Student: The target is a bacterial putative Se/S carrier protein-like domain-containing protein: MPEIIMPEDIKIDPQALELYLIFHSIHNVMLAEELLLDADIQVDMIPVPRELSSDCGMSLACRLSDLDKIRVNLGKVTFTSEVMIYRCKKGDAKCAGDFQLLLTV

The starting nanobody, numbered sequentially, is: QVQLQESGGGLVMTGGSLRLSCAVSGRTSNVVIMAWFRQAPGKEREFVSGMFVDDDVTYSADSVKDRFTISRDKTKNTVYLQMNSLKPEDTAVYYCAAELEGSTITIDGGGGYDYWGQGTQVTVSS

Here is the predicted structure of the unmutated complex.
């Protein structure tokens, strides 16, 4: 590696996050975030996209490449309500109404 | 009902290549993901590679992403797994799986995958 990437030069690109986890309870958001972080899965807590509905107003965004790790880790616990996993089609930084439901937990 | 039939497994030397096929038939209009899994003796079944059916976007486990490629032939209703640079640790039974729209994860289930093939053995020798 001829170059060293300095921490202050690292660009975090939320547009690489194409999975959206939708919850009915902030408690379940926090539980899921902890499970995913403990498994070293990149996760951002963000407001629920307006095209999707949620009782708690917050959602988690994750990378598509982590989908199967997410399935495994969320399957380890019982949530008090459904968790829905959507992907943003087209890979755009902003999903303008192109959400596809993949599965529920 | 969706029916999945794997083929193309066999014995191959380390460093070799192999292409697996999964023939897909039945009512496929609700299938959203096609995927390959594998299970080595004494280990849990693990994800290998997956593809979204409607736009052909793919994703793979880190351990294989530079060596294995999932693809399909829409006209033959067949999904492929091209496996290159094979290693002894790739030895496993390989399964094709399909997820329908809106599937639910269960603790005992297939991780949300509704249909599974019978598997094809791949053995990589030194």

Tutor: All structures and binding changes here are computed, not measured.

Student: What do F52Q, D54Y and S103F do? In CDR2, Phe52 packs against target Leu64, Arg87 and Leu102, and Asp54 salt-bridges target Arg87 and Lys89. In CDR3, Ser103 pairs backbones with target Thr104.

Tutor: Predicted affinity decreases sharply, and no reliable pose emerges. Polar glutamine may suit those leucines poorly, but the mutations can't be separated.

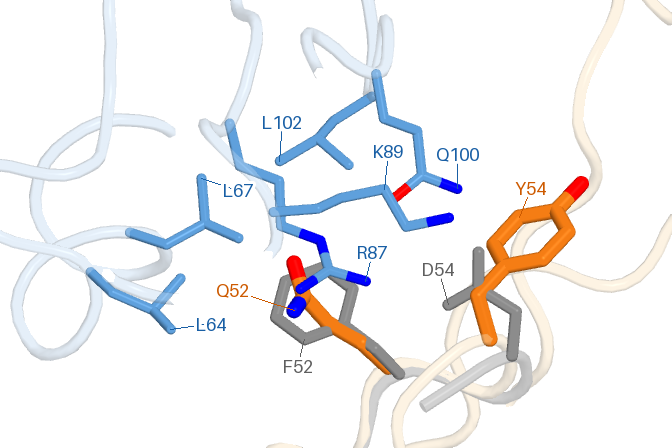
F52Q and D54Y overlaid on the starting pose near target Leu64, Arg87 and Lys89, with old side chains gray, new ones orange and target residues blue. Here and below, any dashes link polar atoms that lie close in one sampled model; the text counts only contacts that most of the models share.

Student: And D54E, G111R and G112Y? Gly111's backbone hydrogen-bonds to target Arg71, which Gly112 grazes.

Tutor: Predicted affinity hardly moves. Glu54 keeps only the Lys89 bridge, while Tyr112 takes over the Arg71 bond and meets target Val72. Gains may offset losses.

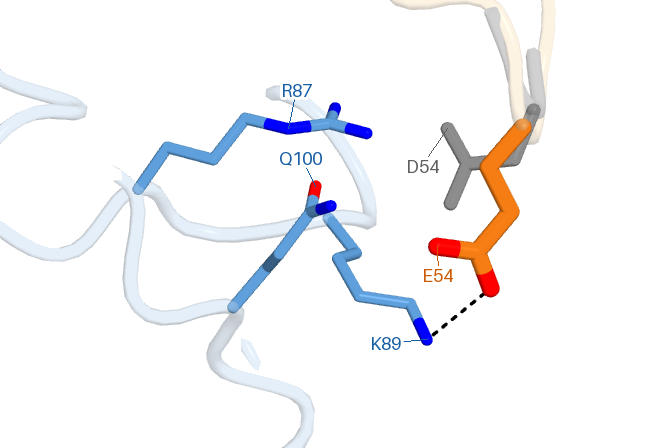
D54E beside target Arg87 and Lys89.

Student: What about I107G, where CDR3 brushes target Gly75?

Tutor: It is predicted to be harmless. Glycine brushes Gly75 too, so the side chain probably contributed little.

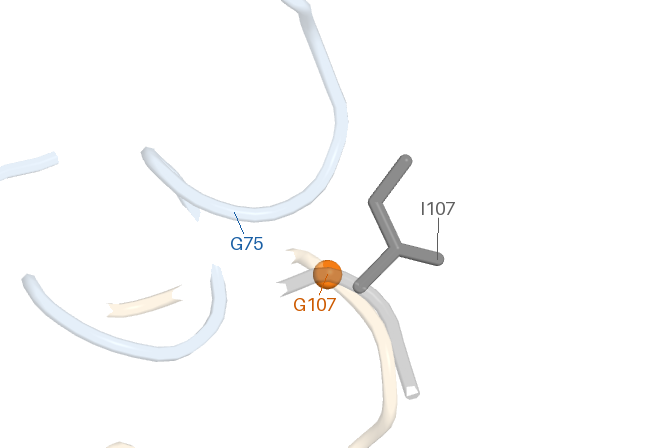
I107G beside target Gly75.

Student: I33P, D55F and S103D? Ile33, in CDR1, lightly touches target Leu67 and Arg71, and Asp55 salt-bridges target Arg87.

Tutor: They are expected to reduce affinity greatly, leaving no dependable pose. Removing Asp55's charge or constraining CDR1 with proline could be responsible.

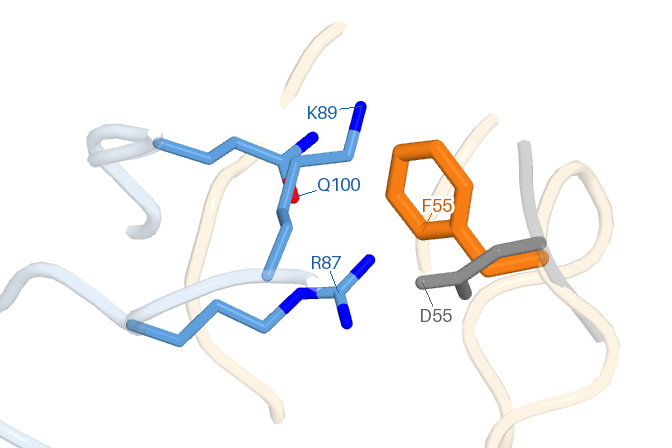
D55F overlaid on the starting pose near target Arg87 and Lys89.

Student: V57D? Val57, in CDR2, only skims target Leu64 and Arg87.

Tutor: Predicted binding stays about level. Asp57 bridges to Arg87 but approaches target Glu18, so attraction and repulsion may cancel.

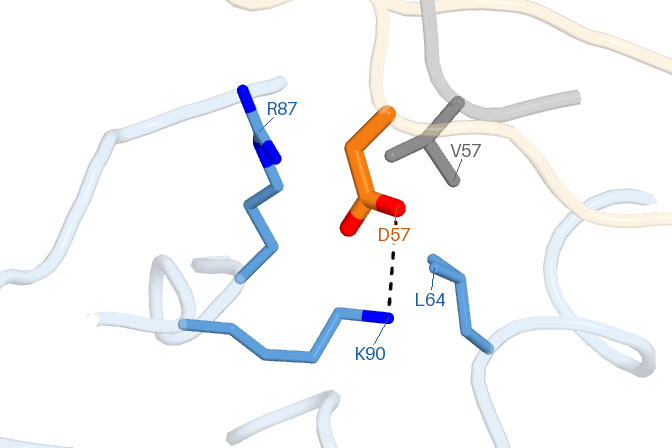
V57D near target Leu64 and Arg87.

Student: How about F52L, E99I and G102R? In CDR3, Glu99 salt-bridges target Arg71, and Gly102 has no stable contact.

Tutor: This mutant is predicted to bind more weakly. Leu52 still packs and Arg102 reaches target Glu82, but the pose shifts. The Arg71 bridge and some hydrogen bonds to target Thr104 disappear, plausibly outweighing the gain.

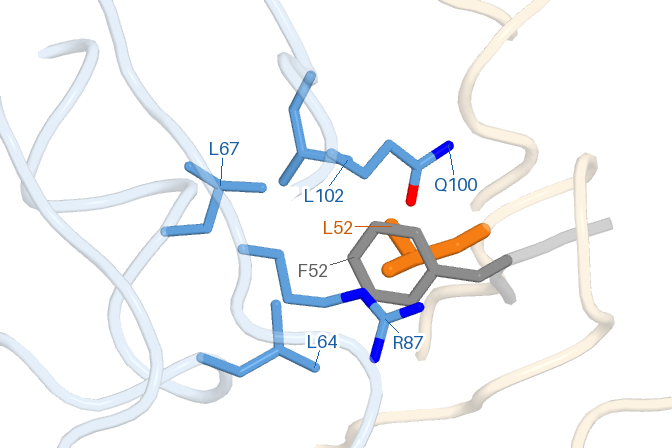
F52L among target Leu64, Arg87 and Leu102.

Student: F52W and D54Y with T104G? The binder's Thr104 hydrogen-bonds to the target's Thr104.

Tutor: The combination is predicted to be very harmful, with no trustworthy pose. Two bulkier rings might crowd CDR2, though that is conjecture.

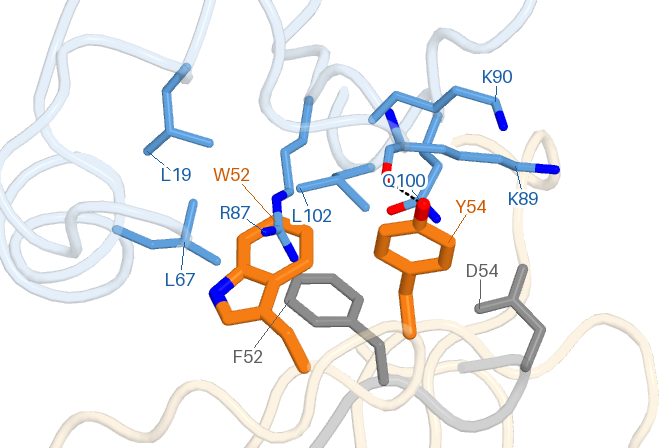
F52W and D54Y near target Arg87, Lys89 and Leu102.

Student: What if D54L alone replaces the aspartate bridging target Arg87 and Lys89?

Tutor: Predicted affinity increases, making this the current lead. Leu54 lies against Lys89, binder Val32 gains target Gln100 and Leu102, and Phe52 reaches target Leu67. Lysine's long hydrocarbon stem can accept a nonpolar partner, and that packing apparently outweighs the salt bridges.

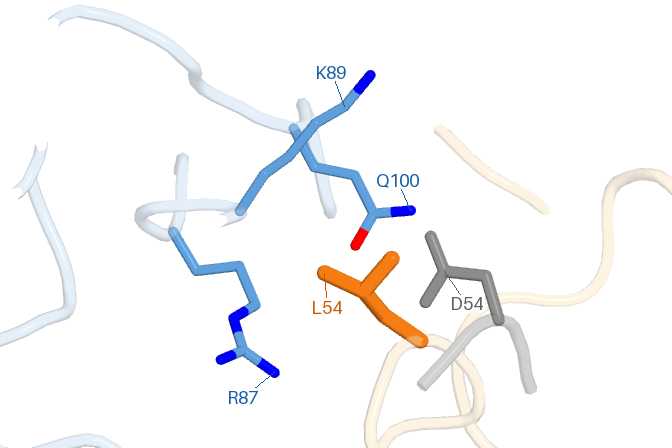
D54L beside target Arg87, Lys89 and Gln100.

Student: And T104L, giving up the hydrogen bond to target Thr104?

Tutor: Predicted affinity is essentially unchanged, so we keep threonine. Leu104 rests on target Thr104 and Val105, but binder Ile105 loses Val105, perhaps an even trade.

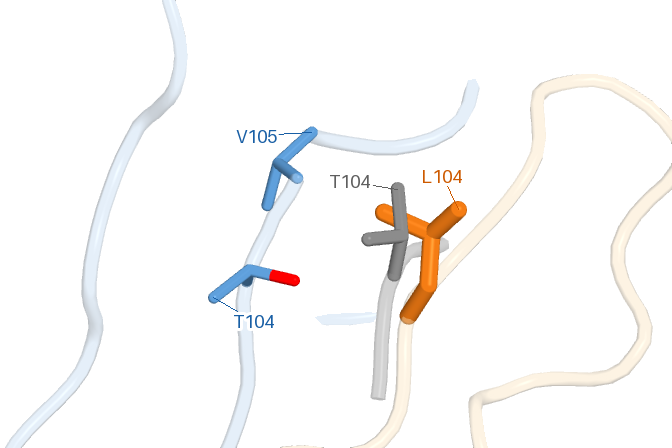
T104L beside target Thr104 and Val105.

Student: V57I, T104R and I105L? Val57 grazes target Leu64, while Ile105 packs against target Arg71, Leu103 and Val105 and pairs backbones with target Thr104.

Tutor: These are expected to enhance affinity, and all enter the current lead. Ile57 reaches target Ile12, Arg104 salt-bridges target Glu82, and Leu105 preserves isoleucine's contacts. Either new interaction could help.

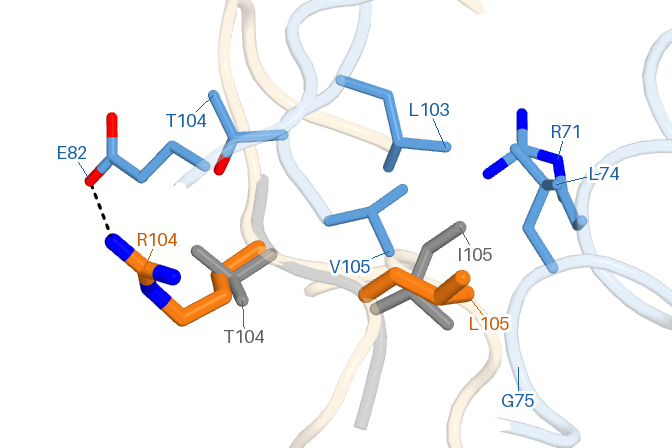
I105L and T104R near target Arg71, Glu82 and Val105.

Student: F52K, L54I, Y59R and T106D? Phe52 and Leu54 pack as described, CDR2's Tyr59 lies on target Ser65 and Leu67, and Thr106 has no steady partner.

Tutor: Predicted affinity falls steeply, and no convincing pose remains. Positive charges among target leucines and near Arg87 are a plausible cause.

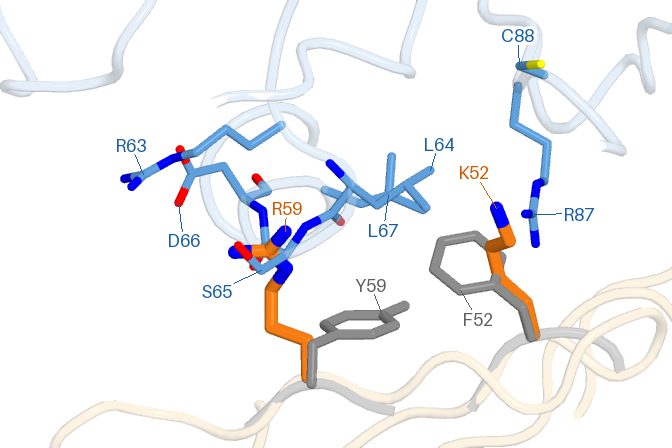
F52K and Y59R overlaid on the lead's pose near target Leu64, Leu67 and Arg87.

Student: M34L, F52Y, E99Q and I107S? Phe52 sits among the target leucines, Glu99 bridges target Arg71, and Met34 and Ile107 lack steady contacts.

Tutor: The mutant is predicted to bind more tightly and becomes the current lead. Tyr52 keeps the packing and hydrogen-bonds to target Leu64's backbone. Gln99 hydrogen-bonds to Arg71 and target Leu102's backbone. Binder Ile33 and Leu54 also gain target Leu67 and Arg87, respectively. Leu34 and Ser107 make no lasting contact, so the new hydrogen bonds seem the likelier explanation.

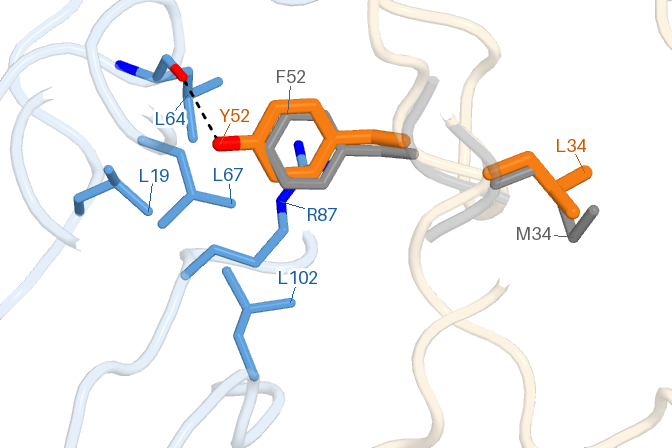
F52Y and M34L, with target Leu64, Leu67 and Leu102.

Student: What of Y52F, G102V, R104G and G111Y? Besides the bonds from Tyr52, Arg104 and Gly111, Gly102 now pairs backbones with target Leu101 and Leu102.

Tutor: Predicted affinity drops heavily. Tyr111 keeps its Arg71 bond, but the Leu64 bond, Glu82 bridge and position 102 pairing vanish, along with CDR1 packing. Valine may not fit where glycine did, though it isn't tested alone.

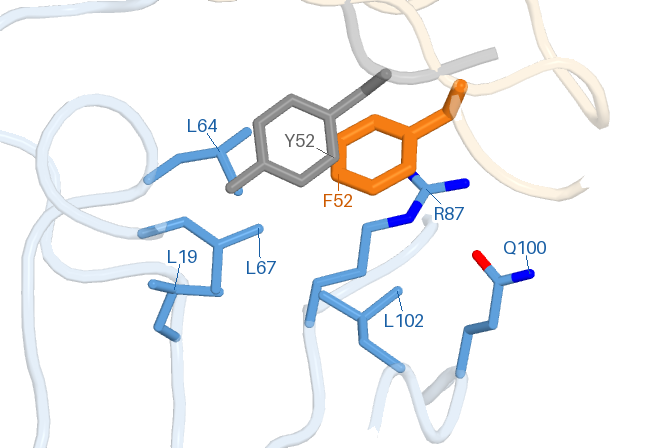
Y52F among target Leu64, Leu67 and Leu102.

Student: I57Q, E101V and G111Y? Ile57 packs against target Ile12 and Pro14, Glu101 skims target residues 100 to 102, and Gly111 bonds to target Arg71.

Tutor: They are expected to reduce affinity substantially. Gln57 leaves Ile12 and Pro14 for target Leu64 and Arg87, Val101 still only skims, and Tyr111 adds target Val72. Lost nonpolar packing, including some from CDR1, may explain it.

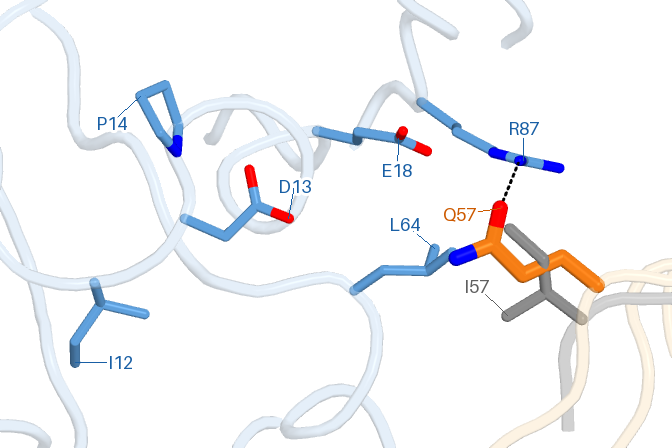
I57Q near target Ile12, Pro14 and Arg87.

Student: R104T by itself, removing the bridge to target Glu82?

Tutor: It is predicted to be harmless, and the lead keeps arginine. Threonine only grazes target Thr104, so the bridge seems dispensable. That points toward Ile57 or Leu105 for the earlier gain.

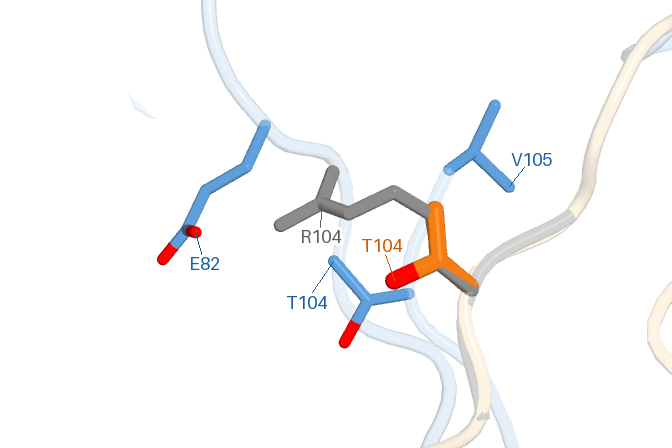
R104T near target Glu82 and Thr104.

Student: Y59M, L105F and Y113P? Tyr59 covers target Ser65 and Leu67, Leu105 touches target Arg71 and Val105, and CDR3's Tyr113 packs against and hydrogen-bonds to Arg71.

Tutor: Predicted affinity decreases. Met59 holds its contacts and Phe105 trades Val105 for target Leu103, but Pro113 leaves the target and Gln99 loses its Arg71 bond. Looser enclosure of Arg71 is a likely cost.

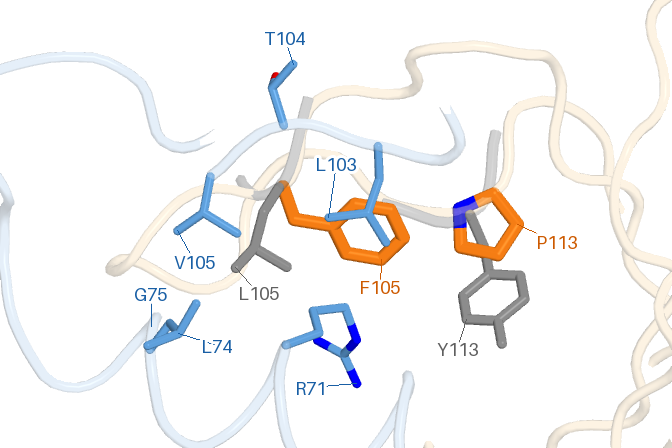
L105F and Y113P around target Arg71, Leu103 and Val105.

Student: I57L, Y59H and S103L? These change the residues on target Ile12 and Pro14, on Ser65 and Leu67, and paired with Thr104.

Tutor: The mutant is predicted to bind far more weakly, with no credible pose. Every mutant altering Ser103 behaves this way, though each carries other mutations.

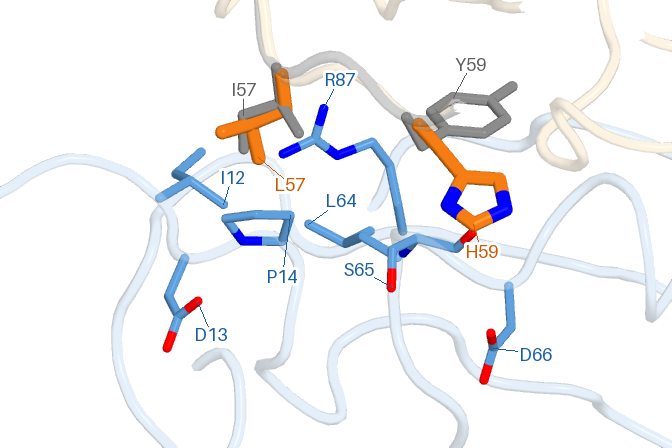
I57L and Y59H overlaid on the lead's pose near target Ile12, Pro14 and Ser65.

Student: D55W, with I57L and Y59M at those same sites? Asp55 touches target Ile12 and bridges Arg87.

Tutor: This is predicted to be very harmful. Trp55 spreads over target Ile12 and residues 88 to 91, and Leu57 and Met59 keep their contacts. The added surface may not repay losing the Arg87 bridge and Tyr113's bond to target Arg71.

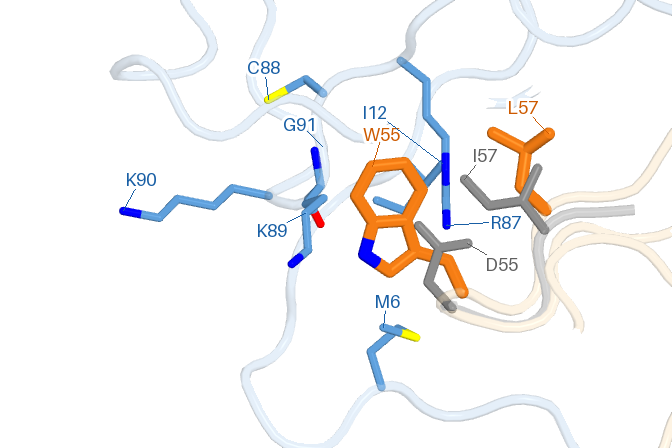
D55W and I57L near target Ile12, Arg87 and Lys89.

Student: And Y52M? Tyr52 bonds to target Leu64's backbone and packs against Leu64, Leu67, Arg87 and Leu102.

Tutor: It is expected to reduce affinity. Methionine loses the hydrogen bond and Leu67, while binder Ile33, Leu54 and Ile57 each shed packing. Tyrosine's ring and hydroxyl appear to organize the surrounding interface.

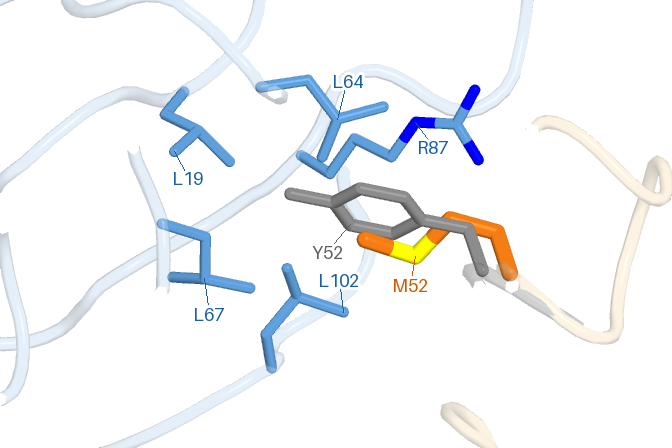
Y52M among target Leu64, Leu67, Arg87 and Leu102.

Student: Which design is best overall?

Tutor: The current lead, carrying M34L, F52Y, D54L, V57I, E99Q, T104R, I105L and I107S. It has a confident pose and is predicted to bind far more tightly than the start: QVQLQESGGGLVMTGGSLRLSCAVSGRTSNVVILAWFRQAPGKEREFVSGMYVLDDITYSADSVKDRFTISRDKTKNTVYLQMNSLKPEDTAVYYCAAQLEGSRLTSDGGGGYDYWGQGTQVTVSS

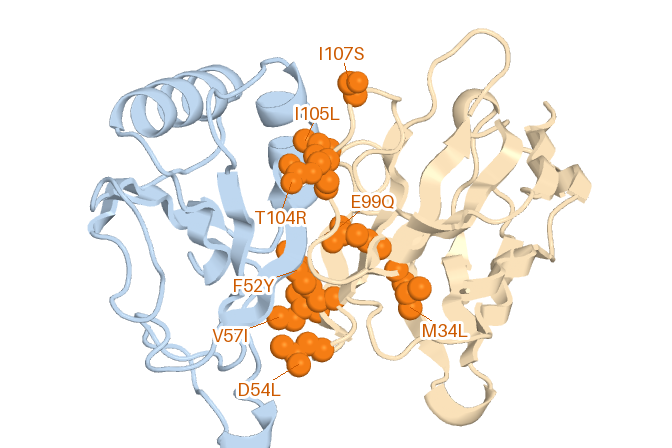
The final complex, with the target pale blue, the binder pale orange and changed side chains as orange spheres.

Student: So what does this target want from a binder?

Tutor: In CDR2, the predictions favor tyrosine at 52, filling the patch of target Leu64, Leu67 and Leu102, and leucine at 54 against target Arg87 and Lys89. With less direct evidence, they favor aspartate at 55 for Arg87, isoleucine at 57 for target Ile12 and Pro14, and tyrosine at 59 over Leu67.

In CDR3, they favor keeping Gly102 and Ser103 paired with the target's last strand, and surrounding target Arg71 with Gln99, Leu105 and Tyr113. Positions 104 and 107 look tolerant.

Avoid replacing Tyr52, and be wary of bulky aromatics at 54, 55, 103 or 111, though those appear only in combinations. An extra salt bridge alone doesn't ensure tighter predicted binding.